The surface we are concerned with lies on a coiled-coil domain-containing protein from Rhipicephalus ticks, possibly a single domain of it. It is built mostly of helices, with a few loops, and it mixes hydrophobic side chains with charged ones. The binder set against it was a helical miniprotein of 63 residues. Every structure and every effect on binding here was a computational prediction, presumably a sensible guess, but never a measurement.

The target's sequence was: MAEAASRESFAILCGMIEYVLTTSKLKLESSDYIPGGAFPEDESTRDALSQVLENTAFFGEIILRLPNIAHAVLNMNKAGAVVLNWAIGFSNSTELYDETTTKLINLVAQELGLVERDPNYHNPYAVKQAKSESPVPPTEPVPKKKKKKIQRGPRLSRAEL

The starting binder was: VETAAEFRDRIFGERRLRQYHALLDTFLRRIGGDDSEDVRAVKEQLEELADEFWPRAERARAE

Structure prediction before any mutation:
């Protein structure tokens, strides 16, 4: 009931992300761009590329922080799950992400079961109740602010990225 | 023509972080009338995520 309301809120976000990713995928497929290949000179193609890379990373950050809700919603939205799976693989193949975002997307792929999990897989972003029995320590409010500042390149953009 | 390096700077730059913050803020407003505990928890998590996207200097000035 209350969980159903939280799932509805996440499902709205998922639908928005699905629309953007699907639209951008169609634009990229009608272009000559090949992920990992020559960087596109066409502005429309670069815009579609940025939409995929940015929104995949954005949604991935939310998925890792709210994995149980994300699993529930994506199980009920197969089209969203399919386009997200494509977007994760596509984004990795472009090699355009920085190191931090590359690690993020790898965690997302493992969280969602899109690739085989590392035996040492740990989602450091999950805010879970202490009832989790994962092989890694529960991620109770270990200083989220400190981890957030350290892990994000844009948080460091003033100094370097 | 934009280079790959310039493209990467653009997609991870402060302007894009503001765009993500605005999108997240719009999402939070769309669900803003739901006061259930689970929706409030989702809102709090997403507000913390939005804070990660907002420049630290702007938050420090507001302090």
């Amino acid at each position: 009931m209350a969980e159903a309301a939280s799932r509805e809120s996440f499902a709205i976000l998922c639908g928005m992300i699905e629309y953007v990713l699907t639209t951008s995928k169609l634009k990229l497929e009608s272009s000559d761009y090949i992920p990992g290949g020559a960087f596109p000179e066409d502005e429309s193609t670069r815009d579609a590329l940025s939409q995929v890379l940015e929104n995949t990373a954005f949604f991935g950050e939310i998925i890792l922080r709210l994995p149980n809700i994300a699993h529930a919603v994506l199980n009920m939205n197969k089209a969203g799950a399919v386009v997200l799976n494509w977007a994760i693989g596509f984004s990795n193949s472009t090699e355009l992400y920085d190191e931090t975002t590359t690690k993020l997307i790898n965690l997302v792929a493992q969280e969602l079961g899109l690739v085989e999990r590392d035996p040492n897989y740990h989602n450091p972003y999950a805010v879970k109740q202490a009832k989790s029995e994962s092989p890694v320590p529960p991620t109770e409010p270990v200083p989220k602010k400190k981890k957030k500042k350290i892990q994000r390149g844009p948080r460091l953009s003033r100094a370097e990225l | 023509v934009e280079t790959a390096a310039e493209f990467r700077d653009r997609i991870f730059g402060e302007r894009r972080l503001r765009q993500y913050h605005a999108l997240l803020d719009t999402f939070l407003r769309r669900i803003g009338g739901d006061d259930s505990e689970d929706v409030r928890a989702v809102k709090e998590q997403l507000e913390e995520l939005a804070d990660e996207f907002w420049p630290r200097a702007e938050r420090a000035r507001a302090e």

In each round, a script made substitutions in the template, meaning the best binder so far. The starting design, our first template, could not be placed on the target with confidence.

We began with Asp34→Asn, in a binder loop, and Asp38→Glu, in its third helix, and the pair was predicted to be tolerated. One removed a charge and the other lengthened an acidic side chain, but the binder's position remained uncertain and the template stayed.

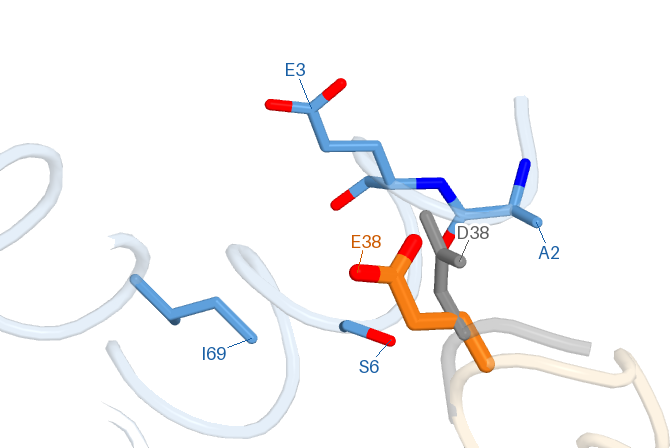
Asp38→Glu near target Glu3, Ser6 and Ile69, with the old binder laid onto the new pose, the old side chain gray, the new one orange and target residues blue. Dashes in these pictures mark polar contacts in a single prediction; the text follows the consensus of the predictions, so the two can differ.

Round two combined Glu2→Leu, Arg16→Ala, Leu46→Phe and Phe53→Tyr, and scored below the template. It traded two charges for hydrophobic groups and enlarged two side chains on the third helix. With no reliable pose, there were no contacts to explain why.

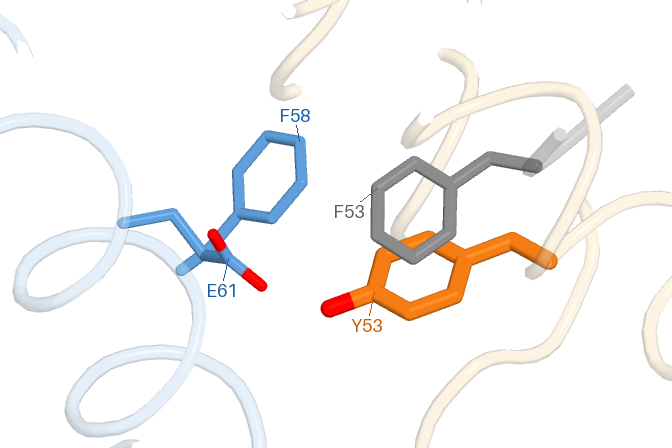
Phe53→Tyr beside target Phe58 and Glu61, with the old binder laid onto the new pose.

Next came Val1→Arg, Arg8→Phe, Leu46→Val and Glu52→Gln, for a predicted loss. An aromatic ring replaced a charge on the first helix, while the third lost some bulk and an acid. The placement was still doubtful, and the set was dropped.

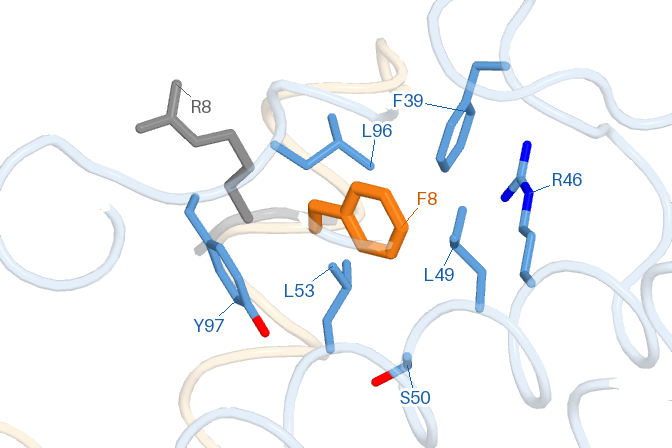
Arg8→Phe with target Phe39, Leu53, Leu96 and Tyr97 among the residues shown.

Phe7→Gly, Leu24→Met, Leu49→Phe and Arg56→Leu, in round four, were computed to be unfavorable. Glycine removed a large ring and generally weakens a helix, which may have mattered, but without a trustworthy complex that was only a guess.

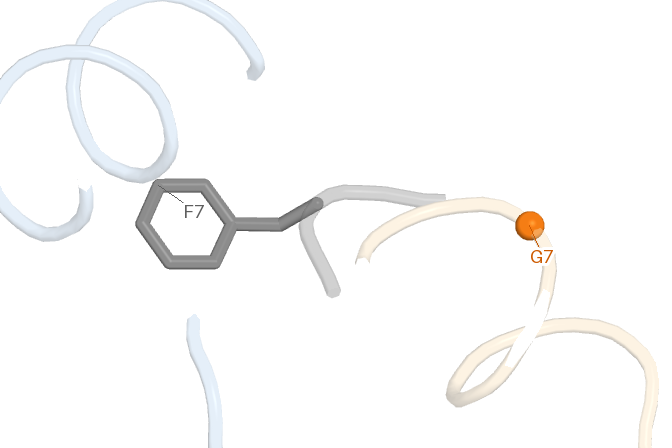
Phe7→Gly, with the old binder laid onto the new pose and no target residue near enough to draw.

Round five tried Ser36→Arg and Glu48→Arg, which scored about level with the template. Extra positive charge in a loop and on the third helix did not settle the binder anywhere, and neither substitution was kept.

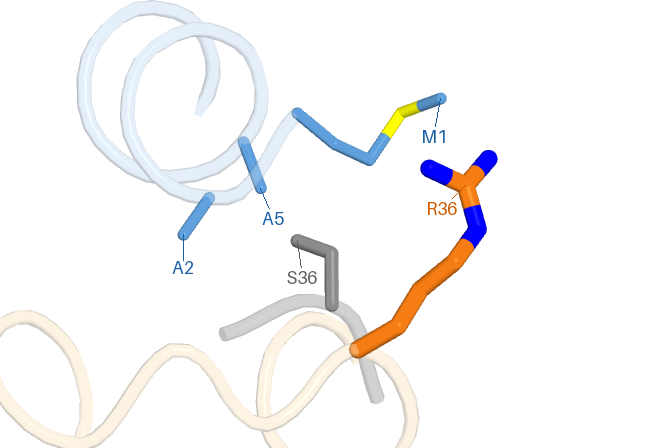
Ser36→Arg near target Met1, Ala2 and Ala5.

Glu2→Arg, Arg8→Lys, Glu14→Lys and Leu17→Tyr followed, and were predicted to be damaging. They included two charge reversals in the binder's N-terminal portion. No dependable interface emerged to account for the result, so the starting design remained the template.

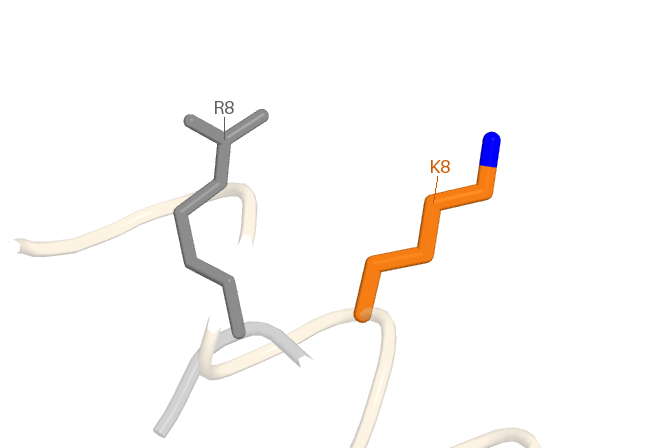
Arg8→Lys, with the old binder laid onto the new pose and no target residue within drawing range.

In round seven, Ala4→Glu and Val39→Ala brought a predicted gain. The binder now had a credible pose. On its first helix, Glu4 lay against target Phe39 and Leu96, presumably using the hydrocarbon stem of its side chain. On its third helix, Ala39 only grazed target Ser6. Either the added reach or the reduced bulk could have helped, and both went into the new template.

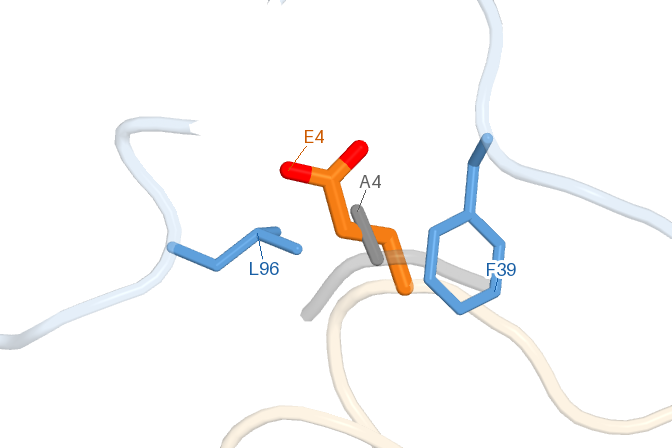
Ala4→Glu beside target Phe39 and Leu96.

Round eight made Ile11→Leu, Tyr20→His, Leu23→Met and Glu44→Arg, which scored above that template. In the binder's first loop, Ile11 had touched only target Glu54, whereas Leu11 also reached Ser50 and Leu53. Its neighbor Phe12 gained contact with target Tyr97 and Thr101, so the loop apparently sat more snugly.

On the binder's second helix, His20 gave up tyrosine's hydrogen bonds to the backbone of target Glu54 and Asn55, but bonded to Asn55 itself and still rested on Glu54 and Phe58. Met23 kept leucine's target partners, Met16 and Phe58, and Arg44 hardly reached the target. All four were carried forward.

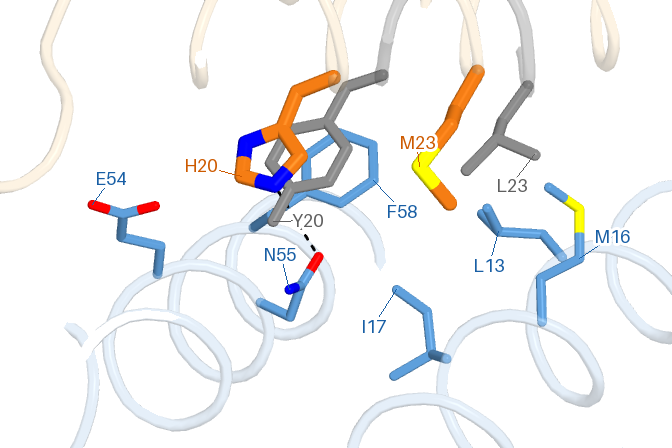
Tyr20→His and Leu23→Met with target Met16, Glu54, Asn55 and Phe58 among the residues shown.

Ala41→Leu and Val42→Ile, both on the third helix, were predicted to be advantageous in round nine. Ala41 had made no lasting contact, but leucine reached target Leu66 and Gln129. Ile42 kept valine's contacts with target Ser6 and Leu66 and added Ile69. The larger side chains plausibly covered this hydrophobic patch better.

The pose also moved. Binder Asp34 gained a hydrogen bond to target Ser6, and binder Asp38 a salt bridge to target Arg7. Binder Leu46 took up contact with target Ile62 as binder Leu24 lost it, and binder Arg30 left target Ile12. This design became the template.

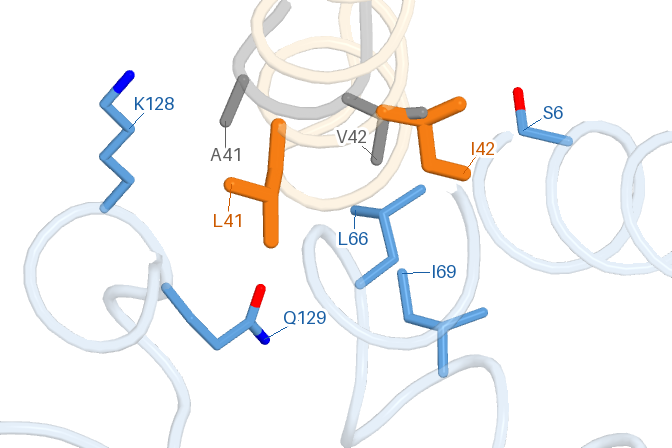
Val42→Ile and Ala41→Leu with target Ser6, Leu66, Ile69, Lys128 and Gln129.

Round ten tested Glu4→Ala, Arg8→Lys, Phe27→Leu and Gln45→Gly, and the result was a predicted loss. Ala4 no longer reached target Leu96, and Lys8 lacked arginine's hydrogen bond to the backbone of target Glu95. Leu27, on the second helix, still met target Ser9, Phe10 and Leu13, though with a smaller side chain. Gln45 had rested on target Arg65, Leu66 and Lys128, while glycine merely brushed that area. Binder Leu41 and Leu46 each lost a contact too, although binder Leu49 gained one. The interface seemed to have thinned in several places, and we kept the template.

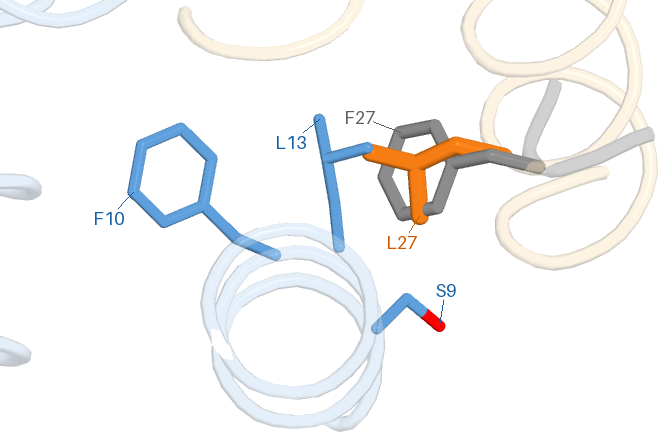
Phe27→Leu against target Ser9, Phe10 and Leu13.

Thr3→Ile, Phe12→Met, Glu48→Gln and Arg56→Ile came next, scoring far below the template. Binder Phe12 had lain against target Glu54, Ala57, Tyr97 and Thr101, with a backbone hydrogen bond to Glu54. Methionine kept only the packing on Glu54. Neutralizing binder positions 48 and 56 removed salt bridges to target Lys128 and Glu61, and binder Glu2 lost its bridge to target Arg46. Ile3 gained contact with target Phe39 and Arg46, but that evidently could not offset losing a ring and several charge pairs. The set was discarded.

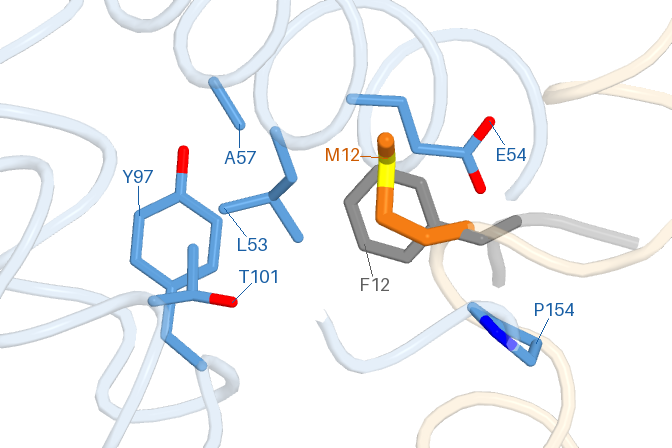
Phe12→Met with target Glu54, Ala57, Tyr97 and Thr101 among the residues shown.

For Leu11→Arg and Gln45→Ile, in round twelve, the predicted loss was large. Leu11 had nestled among target Ser50, Leu53, Glu54 and Leu96. Arginine formed a salt bridge with Glu54 but abandoned the other three, probably a poor trade at a partly hydrophobic site. Ile45 retained only target Arg65. The binder shifted, losing its polar links to target Ser6 and Arg7, and the template was unchanged.

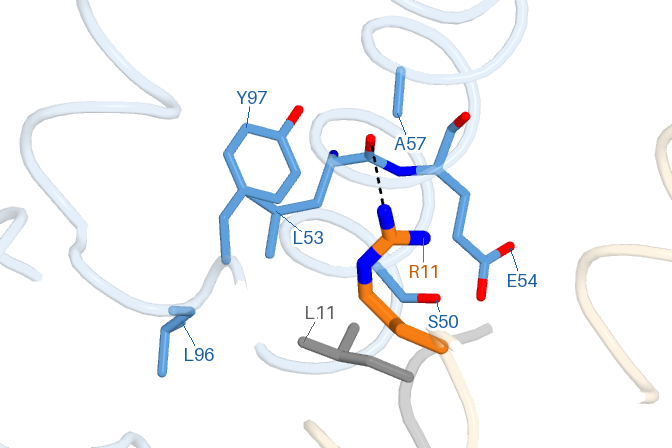
Leu11→Arg with target Ser50, Leu53, Glu54 and Leu96 among the residues shown.

Round thirteen brought Glu2→Asp, Ile31→Gly, Leu49→Met and Phe53→Leu, together computed to be strongly unfavorable. Asp2 preserved the salt bridge to target Arg46, and Met49 added target Phe58 and Ile62 to leucine's contacts, while binder Leu53 let go of Phe58. At the end of the second helix, Gly31 lost isoleucine's hold on target Ser6. The pose moved, separating binder Phe27 from target Phe10 and binder Asp34 from target Ser6. Glycine may have loosened that end of the helix, though it was not tested alone. None was kept.

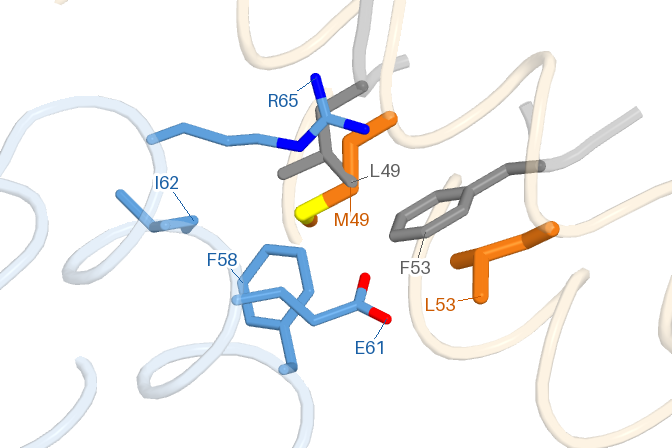
Leu49→Met and Phe53→Leu with target Phe58, Glu61, Ile62 and Arg65.

Phe12→Asp and Ala39→Ile were then predicted to be severely damaging. The binder could no longer be placed reliably. Aspartate would have put a negative charge beside target Glu54, where the ring had been, and isoleucine restored bulk to a binder position that had been trimmed in round seven. Either could have been responsible, and the template stood.

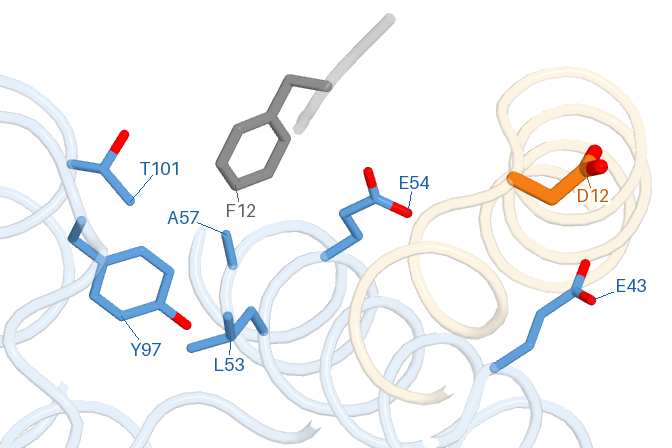
Phe12→Asp near target Glu54, Ala57, Tyr97 and Thr101, with the variant laid onto the earlier design's pose.

Round fifteen combined Arg30→Glu, Asp38→Glu, Gln45→Ala and Phe53→Leu, and scored far above the template. Glu38 kept the salt bridge to target Arg7 and, being longer, also packed against Arg7 and Ile69. Ala45 stayed on target Arg65 and Leu66 while releasing Lys128, and binder Leu46 gained target Phe10. Alanine favors helices more than the glycine or isoleucine tried there, and may have let the third helix sit closer.

Glu30, like the arginine before it, only skimmed target Ser9, and binder Leu53 had a weaker touch on target Phe58 than phenylalanine had. These modest changes did not fully explain so large a gain. Two of the substitutions had also appeared in rounds that brought no benefit, so context probably mattered. All four entered the template.

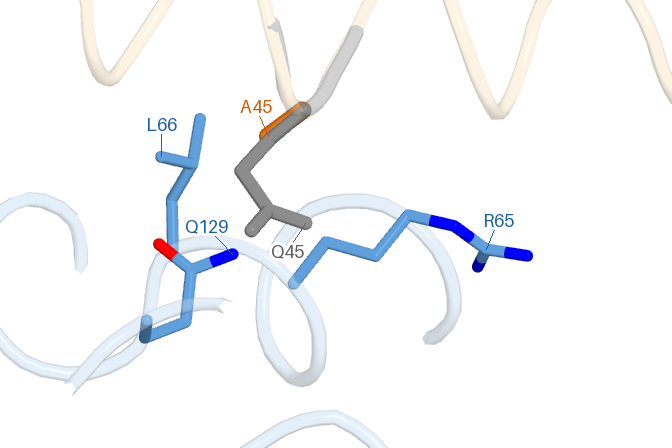
Gln45→Ala with target Arg65, Leu66 and Gln129, the old binder laid onto the new pose.

Glu2→Tyr, Arg16→Gln, Ile31→Tyr and Ala50→Ser, in round sixteen, were computed to be unfavorable. Tyr2 still touched target Arg46 and Gln16 still touched target Glu54, but both salt bridges were gone. Gln16 found a hydrogen bond to target Gln51 instead. Tyr31 added target Ser9, yet nearby binder Asp34 lost its bond to target Ser6. Binder position 50 stayed clear of the target. The new contacts seemed not to repay the lost polar pairs, and the set was dropped.

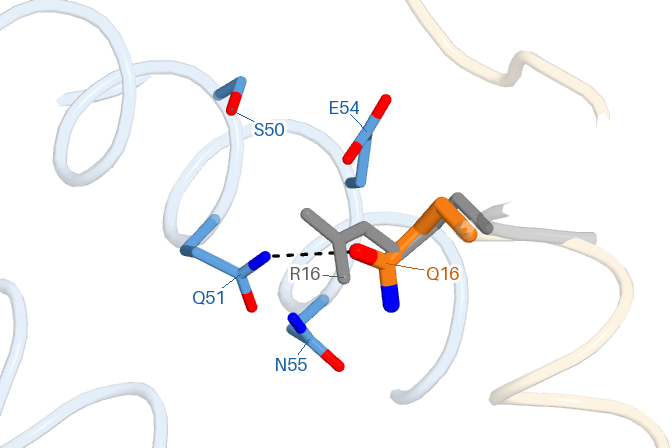
Arg16→Gln with target Ser50, Gln51, Glu54 and Asn55.

In round seventeen, Glu30→Lys and Ile42→Trp scored below the template. Lys30 made fuller contact with target Ser9. Trp42 reached target Ala2 and Arg7 but lost Phe10, while binder Leu46 also left Phe10 and binder Ala45 left target Arg65. The bulky ring may have propped the third helix away from the surface, although the charge reversal could have contributed. The template was retained.

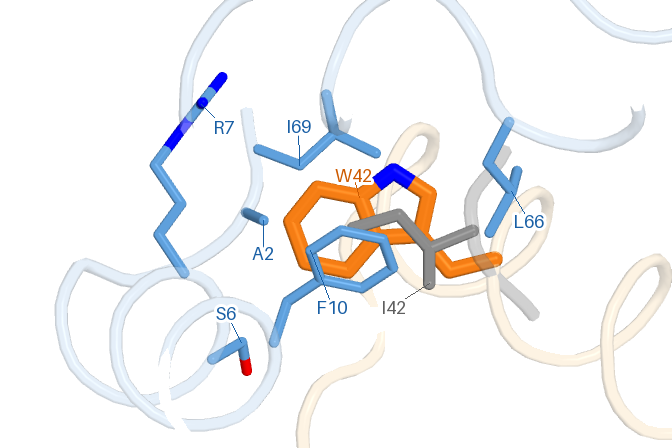
Ile42→Trp with target Ala2, Ser6, Arg7, Phe10, Leu66 and Ile69.

The best design overall was therefore that of round fifteen, which carried the substitutions of rounds seven, eight and nine as well. It scored far above the start and had a confidently predicted interface.

Its sequence was: VETEAEFRDRLFGERRLRQHHAMLDTFLREIGGDDSEEARLIKRALEELADELWPRAERARAE

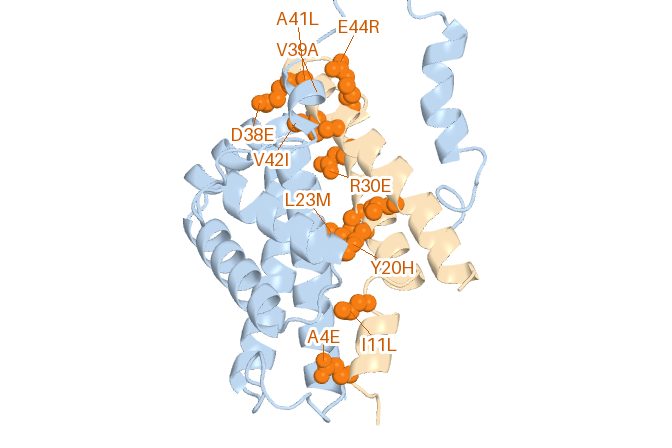
The whole final complex, with the target pale blue, the binder pale orange and side chains that differ from the start as orange spheres.

So what did this target want from a binder? Bearing in mind that substitutions always came in groups, the predictions favored broad hydrophobic coverage. Binder Phe7, Leu11 and Phe12 covered the region around target Phe39, Leu53, Leu96 and Tyr97. Binder His20, Met23 and Leu24 gathered on target Phe58, and binder Phe27 lay on target Phe10 and Leu13. Along the third helix, the favored pattern was medium aliphatic side chains at 42 and 46 over target Phe10 and Leu66, with small alanines at 39 and 45.

Around these, the predictions favored complementary charges: binder Glu2, Glu38, Glu48 and Glu52 opposite target Arg46, Arg7, Lys128 and Arg65, and binder Arg16 and Arg56 opposite target Glu54 and Glu61. Binder Arg8, His20 and Asp34 supplied hydrogen bonds. They disfavored designs that put a charge at binder position 11, removed the ring at 12, introduced glycine into the helices, crowded position 42 or gave up those salt bridges.